The starting design is an antibody Fv modelled against a target known as nonstructural protein.

Target: MTQTLYSIYDSVSQLHTAPAPFVNEATAIRSFANLINNDDSPYAINYRDYSLFRIGEWKDSAGTVTPFPAPEFVVSGRDVLQRGDEEDVRNSI

Starting design: VH: EVKLVESGGGLVQPGGSLSLSCAASGFTFSNYRMTWVRQPPGKALEWLALILSPRLGSTTEYSASVKGRFTISRDNSQSILYLQMNALRAEDSATYYCTREDYLTFTFAYWGQGTTLTVSS VL: DIQMTQSPASLSVSVGETVTITCRATKNISKGLAWYQQKQGRSPQLLVYAASKLVDGVPSRFSGSGSGTQFSLRINSLQSEDFGNYYCQHDYSRRETFGGGTKLEIK

This is the structural model for those sequences.
Amino acid sequence: MTQTLYSIYDSVSQLHTAPAPFVNEATAIRSFANLINNDDSPYAINYRDYSLFRIGEWKDSAGTVTPFPAPEFVVSGRDVLQRGDEEDVRNSI
Amino acid sequence: EVKLVESGGGLVQPGGSLSLSCAASGFTFSNYRMTWVRQPPGKALEWLALILSPRLGSTTEYSASVKGRFTISRDNSQSILYLQMNALRAEDSATYYCTREDYLTFTFAYWGQGTTLTVSS
Amino acid sequence: DIQMTQSPASLSVSVGETVTITCRATKNISKGLAWYQQKQGRSPQLLVYAASKLVDGVPSRFSGSGSGTQFSLRINSLQSEDFGNYYCQHDYSRRETFGGGTKLEIK
């Protein structure tokens, strides 16, 4: 099967996290949103610094990675932050 | 290069309707939230409406001044942003800009040249 | 909605002078504030983001400061190209409202 690889970009360090495969993009966004909205995580404190990117595809049958021509922006930490009175994030994730 | 080109402005009578469009190029349109901002002649910039990416359900927000009268929408296959404006009033006369945010700065880094709406009898 | 109160509304000054424009928010917006310059007949251009971070290519005579509810844009040693309109804007919530603007004119 082929899965899309996602990483989290930190604009302060200018580095991406190690990439991880996800079943689909909705699950990648949900995973990122959970990190941003966990009050105890460094992602929540500095949510403005973090963005989710997609970078390539993973084939488990071949053990191969096929990169996209460039990393593609998906959503920002600000986009997925829940503040109770601003938006219904459930419709997006 | 990122380009945004608004069109569809013109002269409309009070109570009339008009649809604006913004053609986007140079970036993956569907990945970004998009925003309309207007500026009446000689007056301040006014934030009007946004639409989030399809990944976030294309959720919309409106300023109180236009909610219920204006509808923002997007055609991601053609990379076009729309603003449907109904029940137009004289105070809606302005230059209308479409904008795209930069994900690093959270600012309106990219603007079109604007399209002008005049509402007068 | 978060309202942004910008002052002064207009300012008439000479080249070489130093000016300060202020912006107040009705809610704590942390550092989620941007400053734009708009010259007559043109689209706005970003100068400062995150209250104090200068966009690449913007002259160092511009500086932003503030946090919470009170913010300032300072322009040292004004140049002729600096005359125009200035706007603050918050990015703290989805409804990213602008200040009322400051018209900076040559005396």

Residues are numbered sequentially along each chain. Heavy-chain Tyr32 and Tyr103 lie against target Phe73, while heavy-chain Phe106 rests on target Arg48, Ser76 and Arg78. Heavy-chain Glu101 and light-chain Glu96 form salt bridges with that same Arg78. Every structure and binding outcome here is computed, and none is measured. Each mutant is compared with the baseline, the best design so far.

What happens with heavy-chain p.Leu56Thr plus light-chain p.Ser93Arg?

Prediction: Binding is about unchanged. In CDR-H2, Thr56 keeps leucine's contact with target Asp79 but trades Val75 for Val80. In CDR-L3, where serine had no steady partner, Arg93 forms salt bridges with target Asp85 and Asp88. The pose shifts without a net benefit, and the baseline stays.

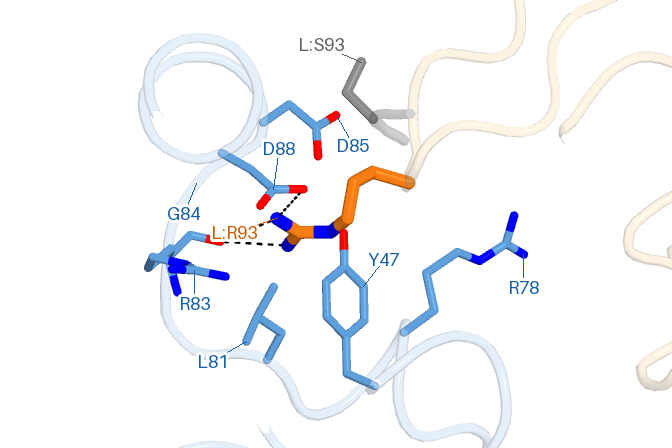
Light-chain p.Ser93Arg near target Asp85 and Asp88, with the old side chain gray, the new one orange and target residues blue. Each close-up shows one of several predicted models, with close polar atoms joined by dashes; the text counts only contacts that most of the models share.

How do heavy-chain p.Asn31Leu and p.Arg55Trp fare together?

Prediction: The mutant ranks worse and is dropped. Asn31 in CDR-H1 hydrogen-bonded to the backbone of target Phe73, and Arg55 in CDR-H2 paired with target Glu25. Hydrophobic side chains cannot reproduce those bonds, but the model finds no reliable placement, so the cause remains uncertain.

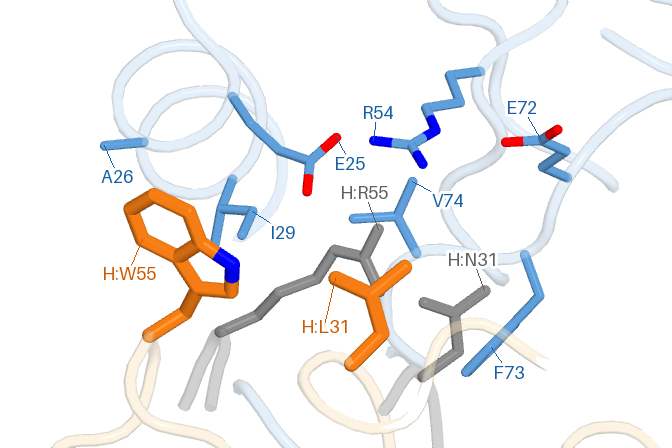
Heavy-chain p.Arg55Trp and p.Asn31Leu with target Glu25, Ile29, Phe73 and Val74.

What does light-chain p.Lys31Tyr do in CDR-L1?

Prediction: It ranks about the same. The lysine had no lasting contact, whereas the tyrosine leans on target Arg48. That added contact brings no evident gain, and Lys31 remains.

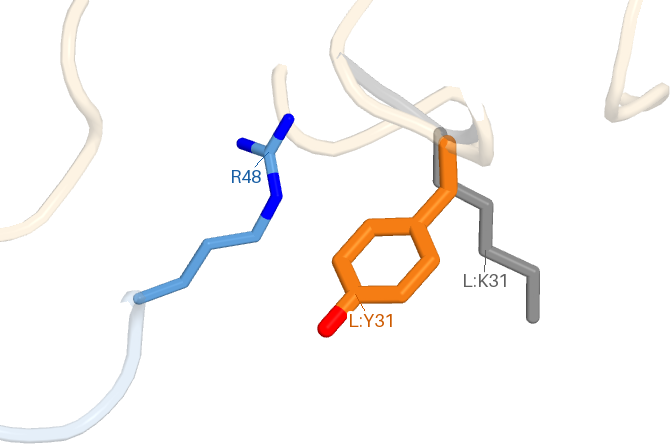
Light-chain p.Lys31Tyr beside target Arg48.

What about heavy-chain p.Tyr32Phe with p.Phe106Asn?

Prediction: This pair is predicted to bind better and becomes the baseline. Phe32 preserves the contact with target Phe73. In CDR-H3, Asn106 gives up the ring's broader packing, stays against target Arg78 and hydrogen-bonds to the Arg48 backbone. A small polar group may suit this charged patch, though the pose shifts and neither replacement is tested alone.

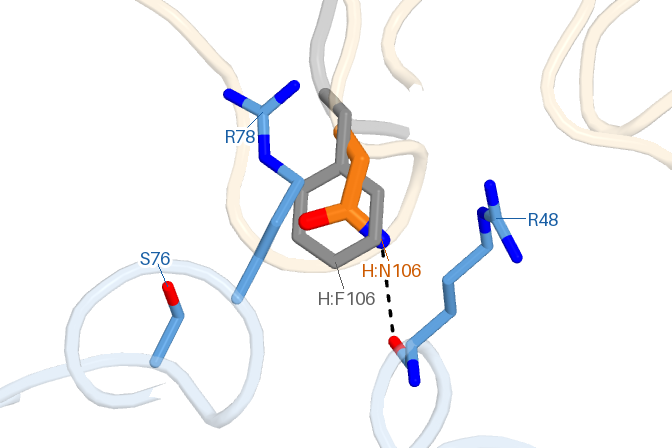
Heavy-chain p.Phe106Asn among target Arg48, Ser76 and Arg78.

And heavy-chain p.Phe32Leu?

Prediction: Binding is essentially unchanged, so Phe32 stays. Leucine also meets target Phe73, suggesting that hydrophobic contact here does not require a ring.

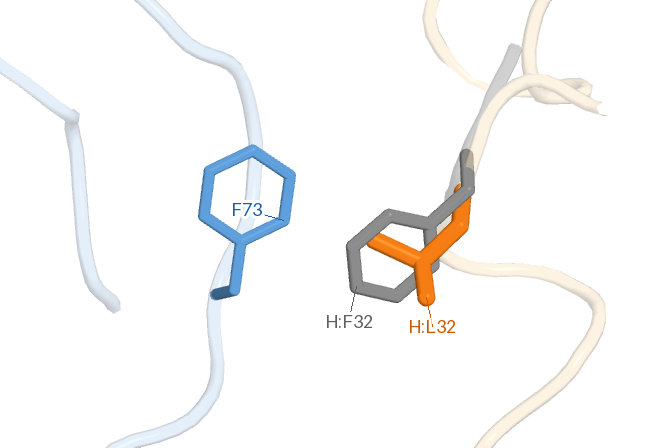
Heavy-chain p.Phe32Leu next to target Phe73.

Where do light-chain p.Lys53Arg and p.Arg95Pro lead?

Prediction: The mutant is inferior by the score and is set aside. In CDR-L2, Lys53 grazed target Val12 and Asp49, while arginine grazes only Val12. Neither residue at position 95 engages the target steadily. Proline might distort CDR-L3, but the contacts do not explain the decline.

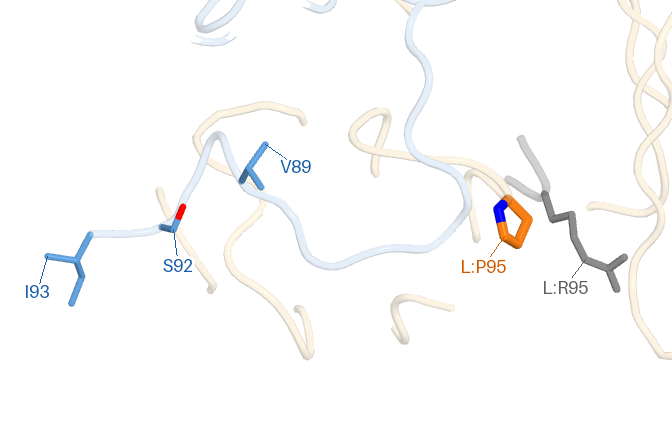
Light-chain p.Arg95Pro with target Val89, Ser92 and Ile93.

How does heavy-chain p.Tyr103Pro compare?

Prediction: It is more likely to bind, by the model, and is carried forward. Tyrosine touched target Phe53 and Phe73, whereas proline touches only Phe73. As the pose shifts, neighbouring heavy-chain Leu104 takes over Phe53. The compact, rigid proline may shape CDR-H3 to fit this aromatic surface.

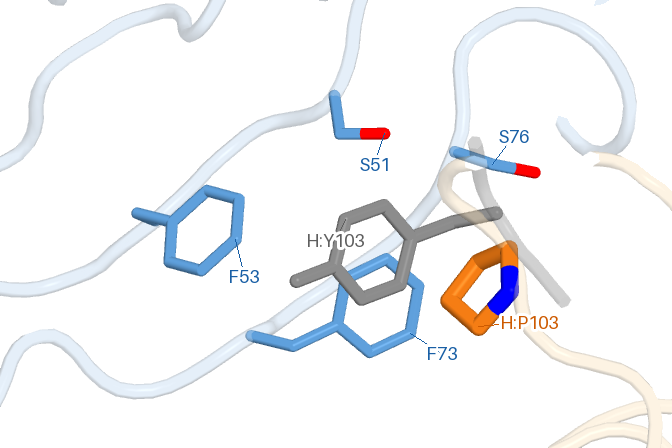
Heavy-chain p.Tyr103Pro facing target Phe53 and Phe73.

What follows from heavy-chain p.Pro103Phe?

Prediction: It ranks worse, and proline stays. Phenylalanine reaches target Phe53 as well as Phe73, but heavy-chain Leu104 loses Phe53. Both aromatic residues trail proline, suggesting that loop shape matters more here than a large side chain.

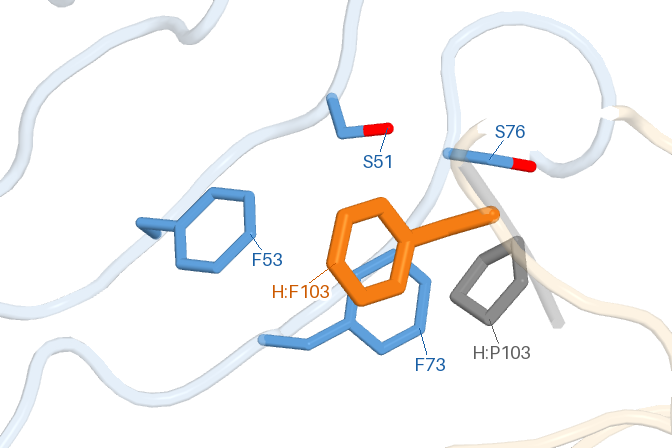
Heavy-chain p.Pro103Phe facing target Phe53 and Phe73.

What is the effect of light-chain p.Arg94Trp in CDR-L3?

Prediction: Binding is reduced, so the arginine is retained. It had no steady partner, while tryptophan lies against target Arg90. That gained contact leaves the loss unexplained.

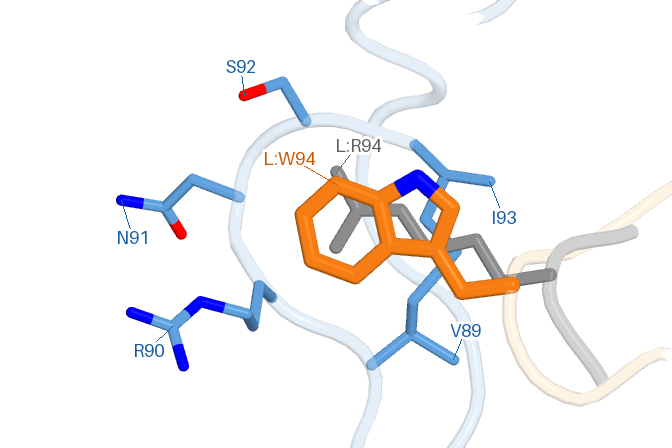
Light-chain p.Arg94Trp near target Arg90 and Ile93.

And light-chain p.Ser30Glu in CDR-L1?

Prediction: The mutant is superior by the score and becomes the baseline. Serine made no consistent contact, but glutamate hydrogen-bonds to target Tyr47 and forms a salt bridge with Arg48. The pose shifts, and charge complementarity is a plausible reason for the gain.

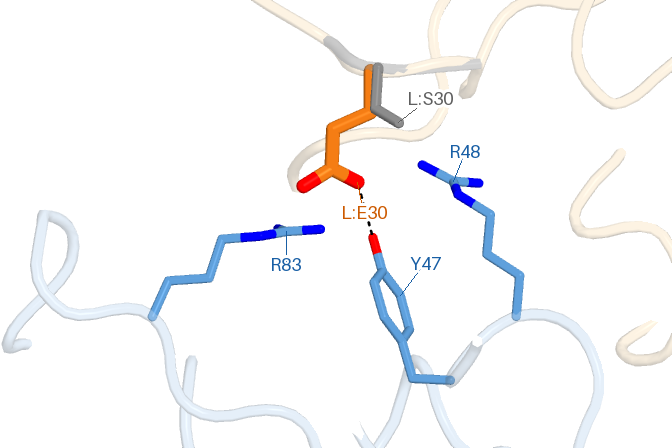
Light-chain p.Ser30Glu by target Tyr47 and Arg48, with the old binder laid onto the new pose.

What comes of heavy-chain p.Leu52Phe with p.Leu104Val?

Prediction: The pair is predicted to bind worse and is discarded. In CDR-H2, Phe52 only brushes target Asp79, where leucine had no stable contact. Leu104 sat against target Tyr9, but Val104 merely skims Tyr9, Ser11 and Arg48. Valine may be too short, although either replacement could be responsible.

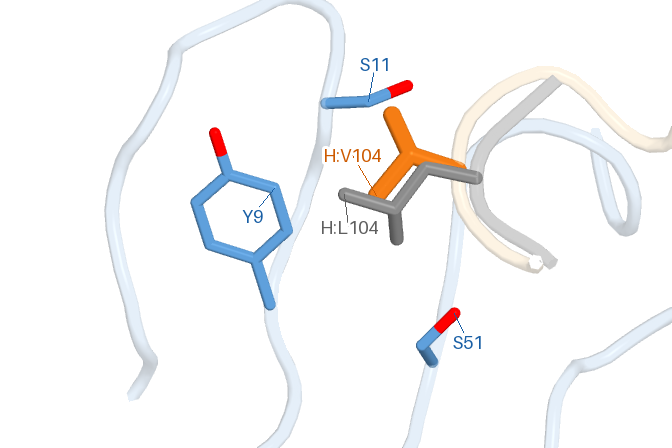
Heavy-chain p.Leu104Val near target Tyr9 and Ser11.

How do light-chain p.Gly32Tyr and p.Lys53Arg fare?

Prediction: They rank better, and both join the baseline. In CDR-L1, glycine scarcely reached target Arg48, whereas Tyr32 lies along it and hydrogen-bonds to Asp49. Arg53 replaces lysine's glancing contacts with hydrogen bonds to the backbone of target Ser11 and Val12, and it rests against Gln14. The pose shifts, and heavy-chain Pro103 reaches target Phe53. Arg53 also appeared in a mutant that ranked worse, so its value may depend on context, and neither replacement can take sole credit.

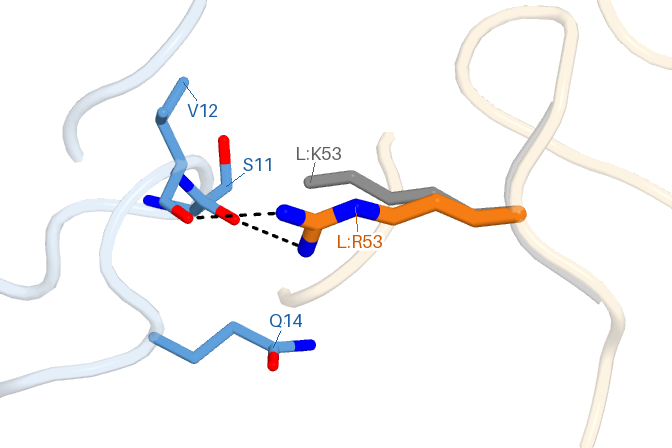
Light-chain p.Lys53Arg by target Ser11, Val12 and Gln14, with the old binder laid onto the new pose.

What about heavy-chain p.Asn31Met with p.Asn106Thr?

Prediction: The mutant is less likely to bind, by the model, and both asparagines stay. Met31 loses the hydrogen bond to the target Phe73 backbone and makes only faint contact. Thr106 still touches target Arg78 but loses the bond to the Arg48 backbone. Either lost bond could account for the decline.

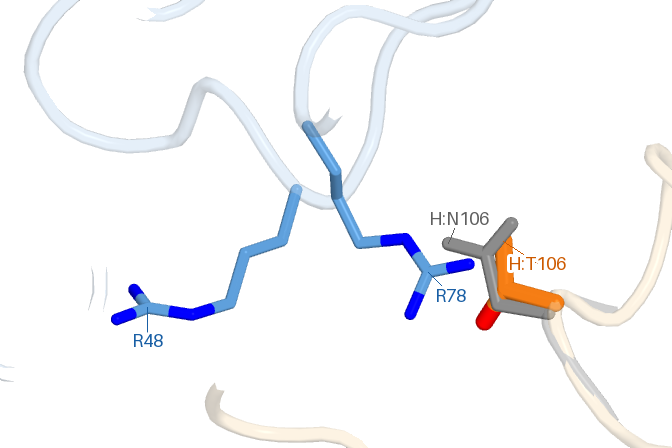
Heavy-chain p.Asn106Thr beside target Arg48 and Arg78.

What does light-chain p.Tyr92Arg do in CDR-L3?

Prediction: It ranks far worse, so tyrosine remains. In the baseline, Tyr92 lies against target Arg48 and hydrogen-bonds to it through the backbone. Arginine keeps those contacts and adds a salt bridge with target Asp88, but it puts a positive charge beside Arg48. Repulsion probably outweighs the new pairing.

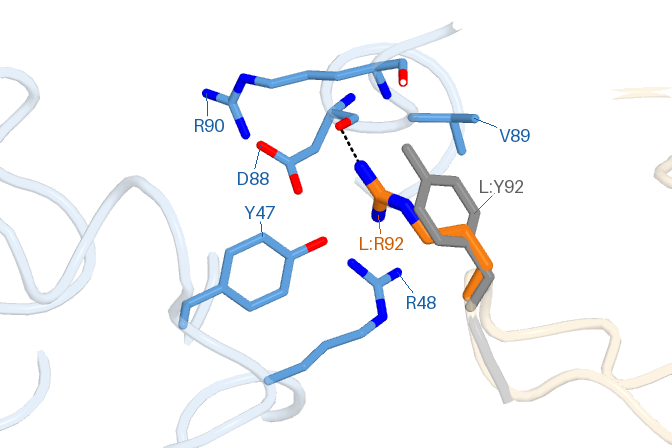
Light-chain p.Tyr92Arg near target Arg48 and Asp88.

And heavy-chain p.Arg55Lys?

Prediction: Binding is much the same, and the baseline stands. Lysine keeps the salt bridge with target Glu25 but gives up arginine's contacts with Ile29 and Val74. The positive charge therefore seems to be what counts most.

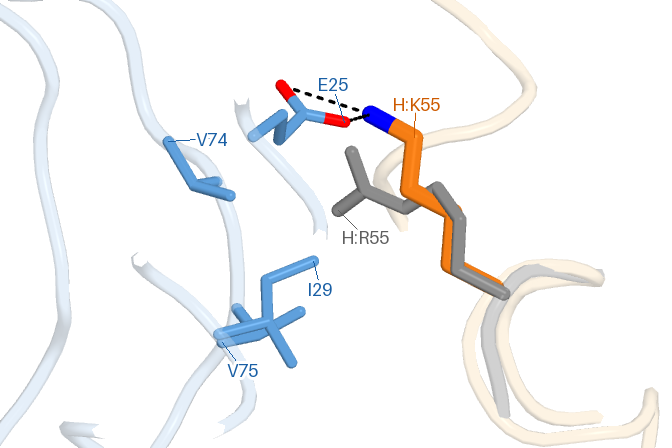
Heavy-chain p.Arg55Lys with target Glu25, Ile29 and Val74.

The best design overall carries heavy-chain p.Tyr32Phe, p.Tyr103Pro and p.Phe106Asn, with light-chain p.Ser30Glu, p.Gly32Tyr and p.Lys53Arg. It ranks far better than the start, and its interface is predicted with confidence.

Final design: VH: EVKLVESGGGLVQPGGSLSLSCAASGFTFSNFRMTWVRQPPGKALEWLALILSPRLGSTTEYSASVKGRFTISRDNSQSILYLQMNALRAEDSATYYCTREDPLTNTFAYWGQGTTLTVSS VL: DIQMTQSPASLSVSVGETVTITCRATKNIEKYLAWYQQKQGRSPQLLVYAASRLVDGVPSRFSGSGSGTQFSLRINSLQSEDFGNYYCQHDYSRRETFGGGTKLEIK

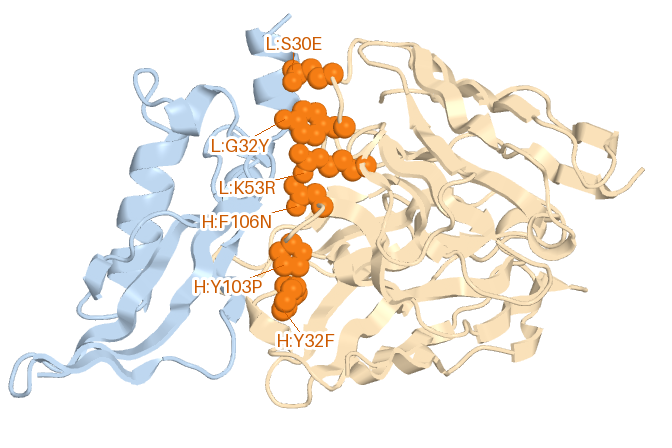
The whole final complex, with the target pale blue, the binder pale orange and side chains that differ from the start as orange spheres.

So what does this target want? On its aromatic surface of Tyr9, Phe53 and Phe73, the predictions favor hydrophobic heavy-chain residues: phenylalanine or leucine at 32, proline at 103 and probably leucine at 104.

Around target Arg48 and Arg78, they favor acidic or neutral polar partners: heavy-chain Glu101 and Asn106, and light-chain Tyr32, Tyr92 and Glu96. Light-chain Glu30 helped when introduced, although its contacts do not persist in the final pose. Elsewhere, they favor a positive heavy-chain residue 55 facing target Glu25 and, more tentatively, heavy-chain Asn31 and light-chain Arg53 bonding to the target backbone.

Above all, the predictions argue against arginine at light-chain 92, beside target Arg48. They also disfavor an aromatic residue at heavy-chain 103, tryptophan at light-chain 94, and giving up the asparagines' hydrogen bonds to the target backbone.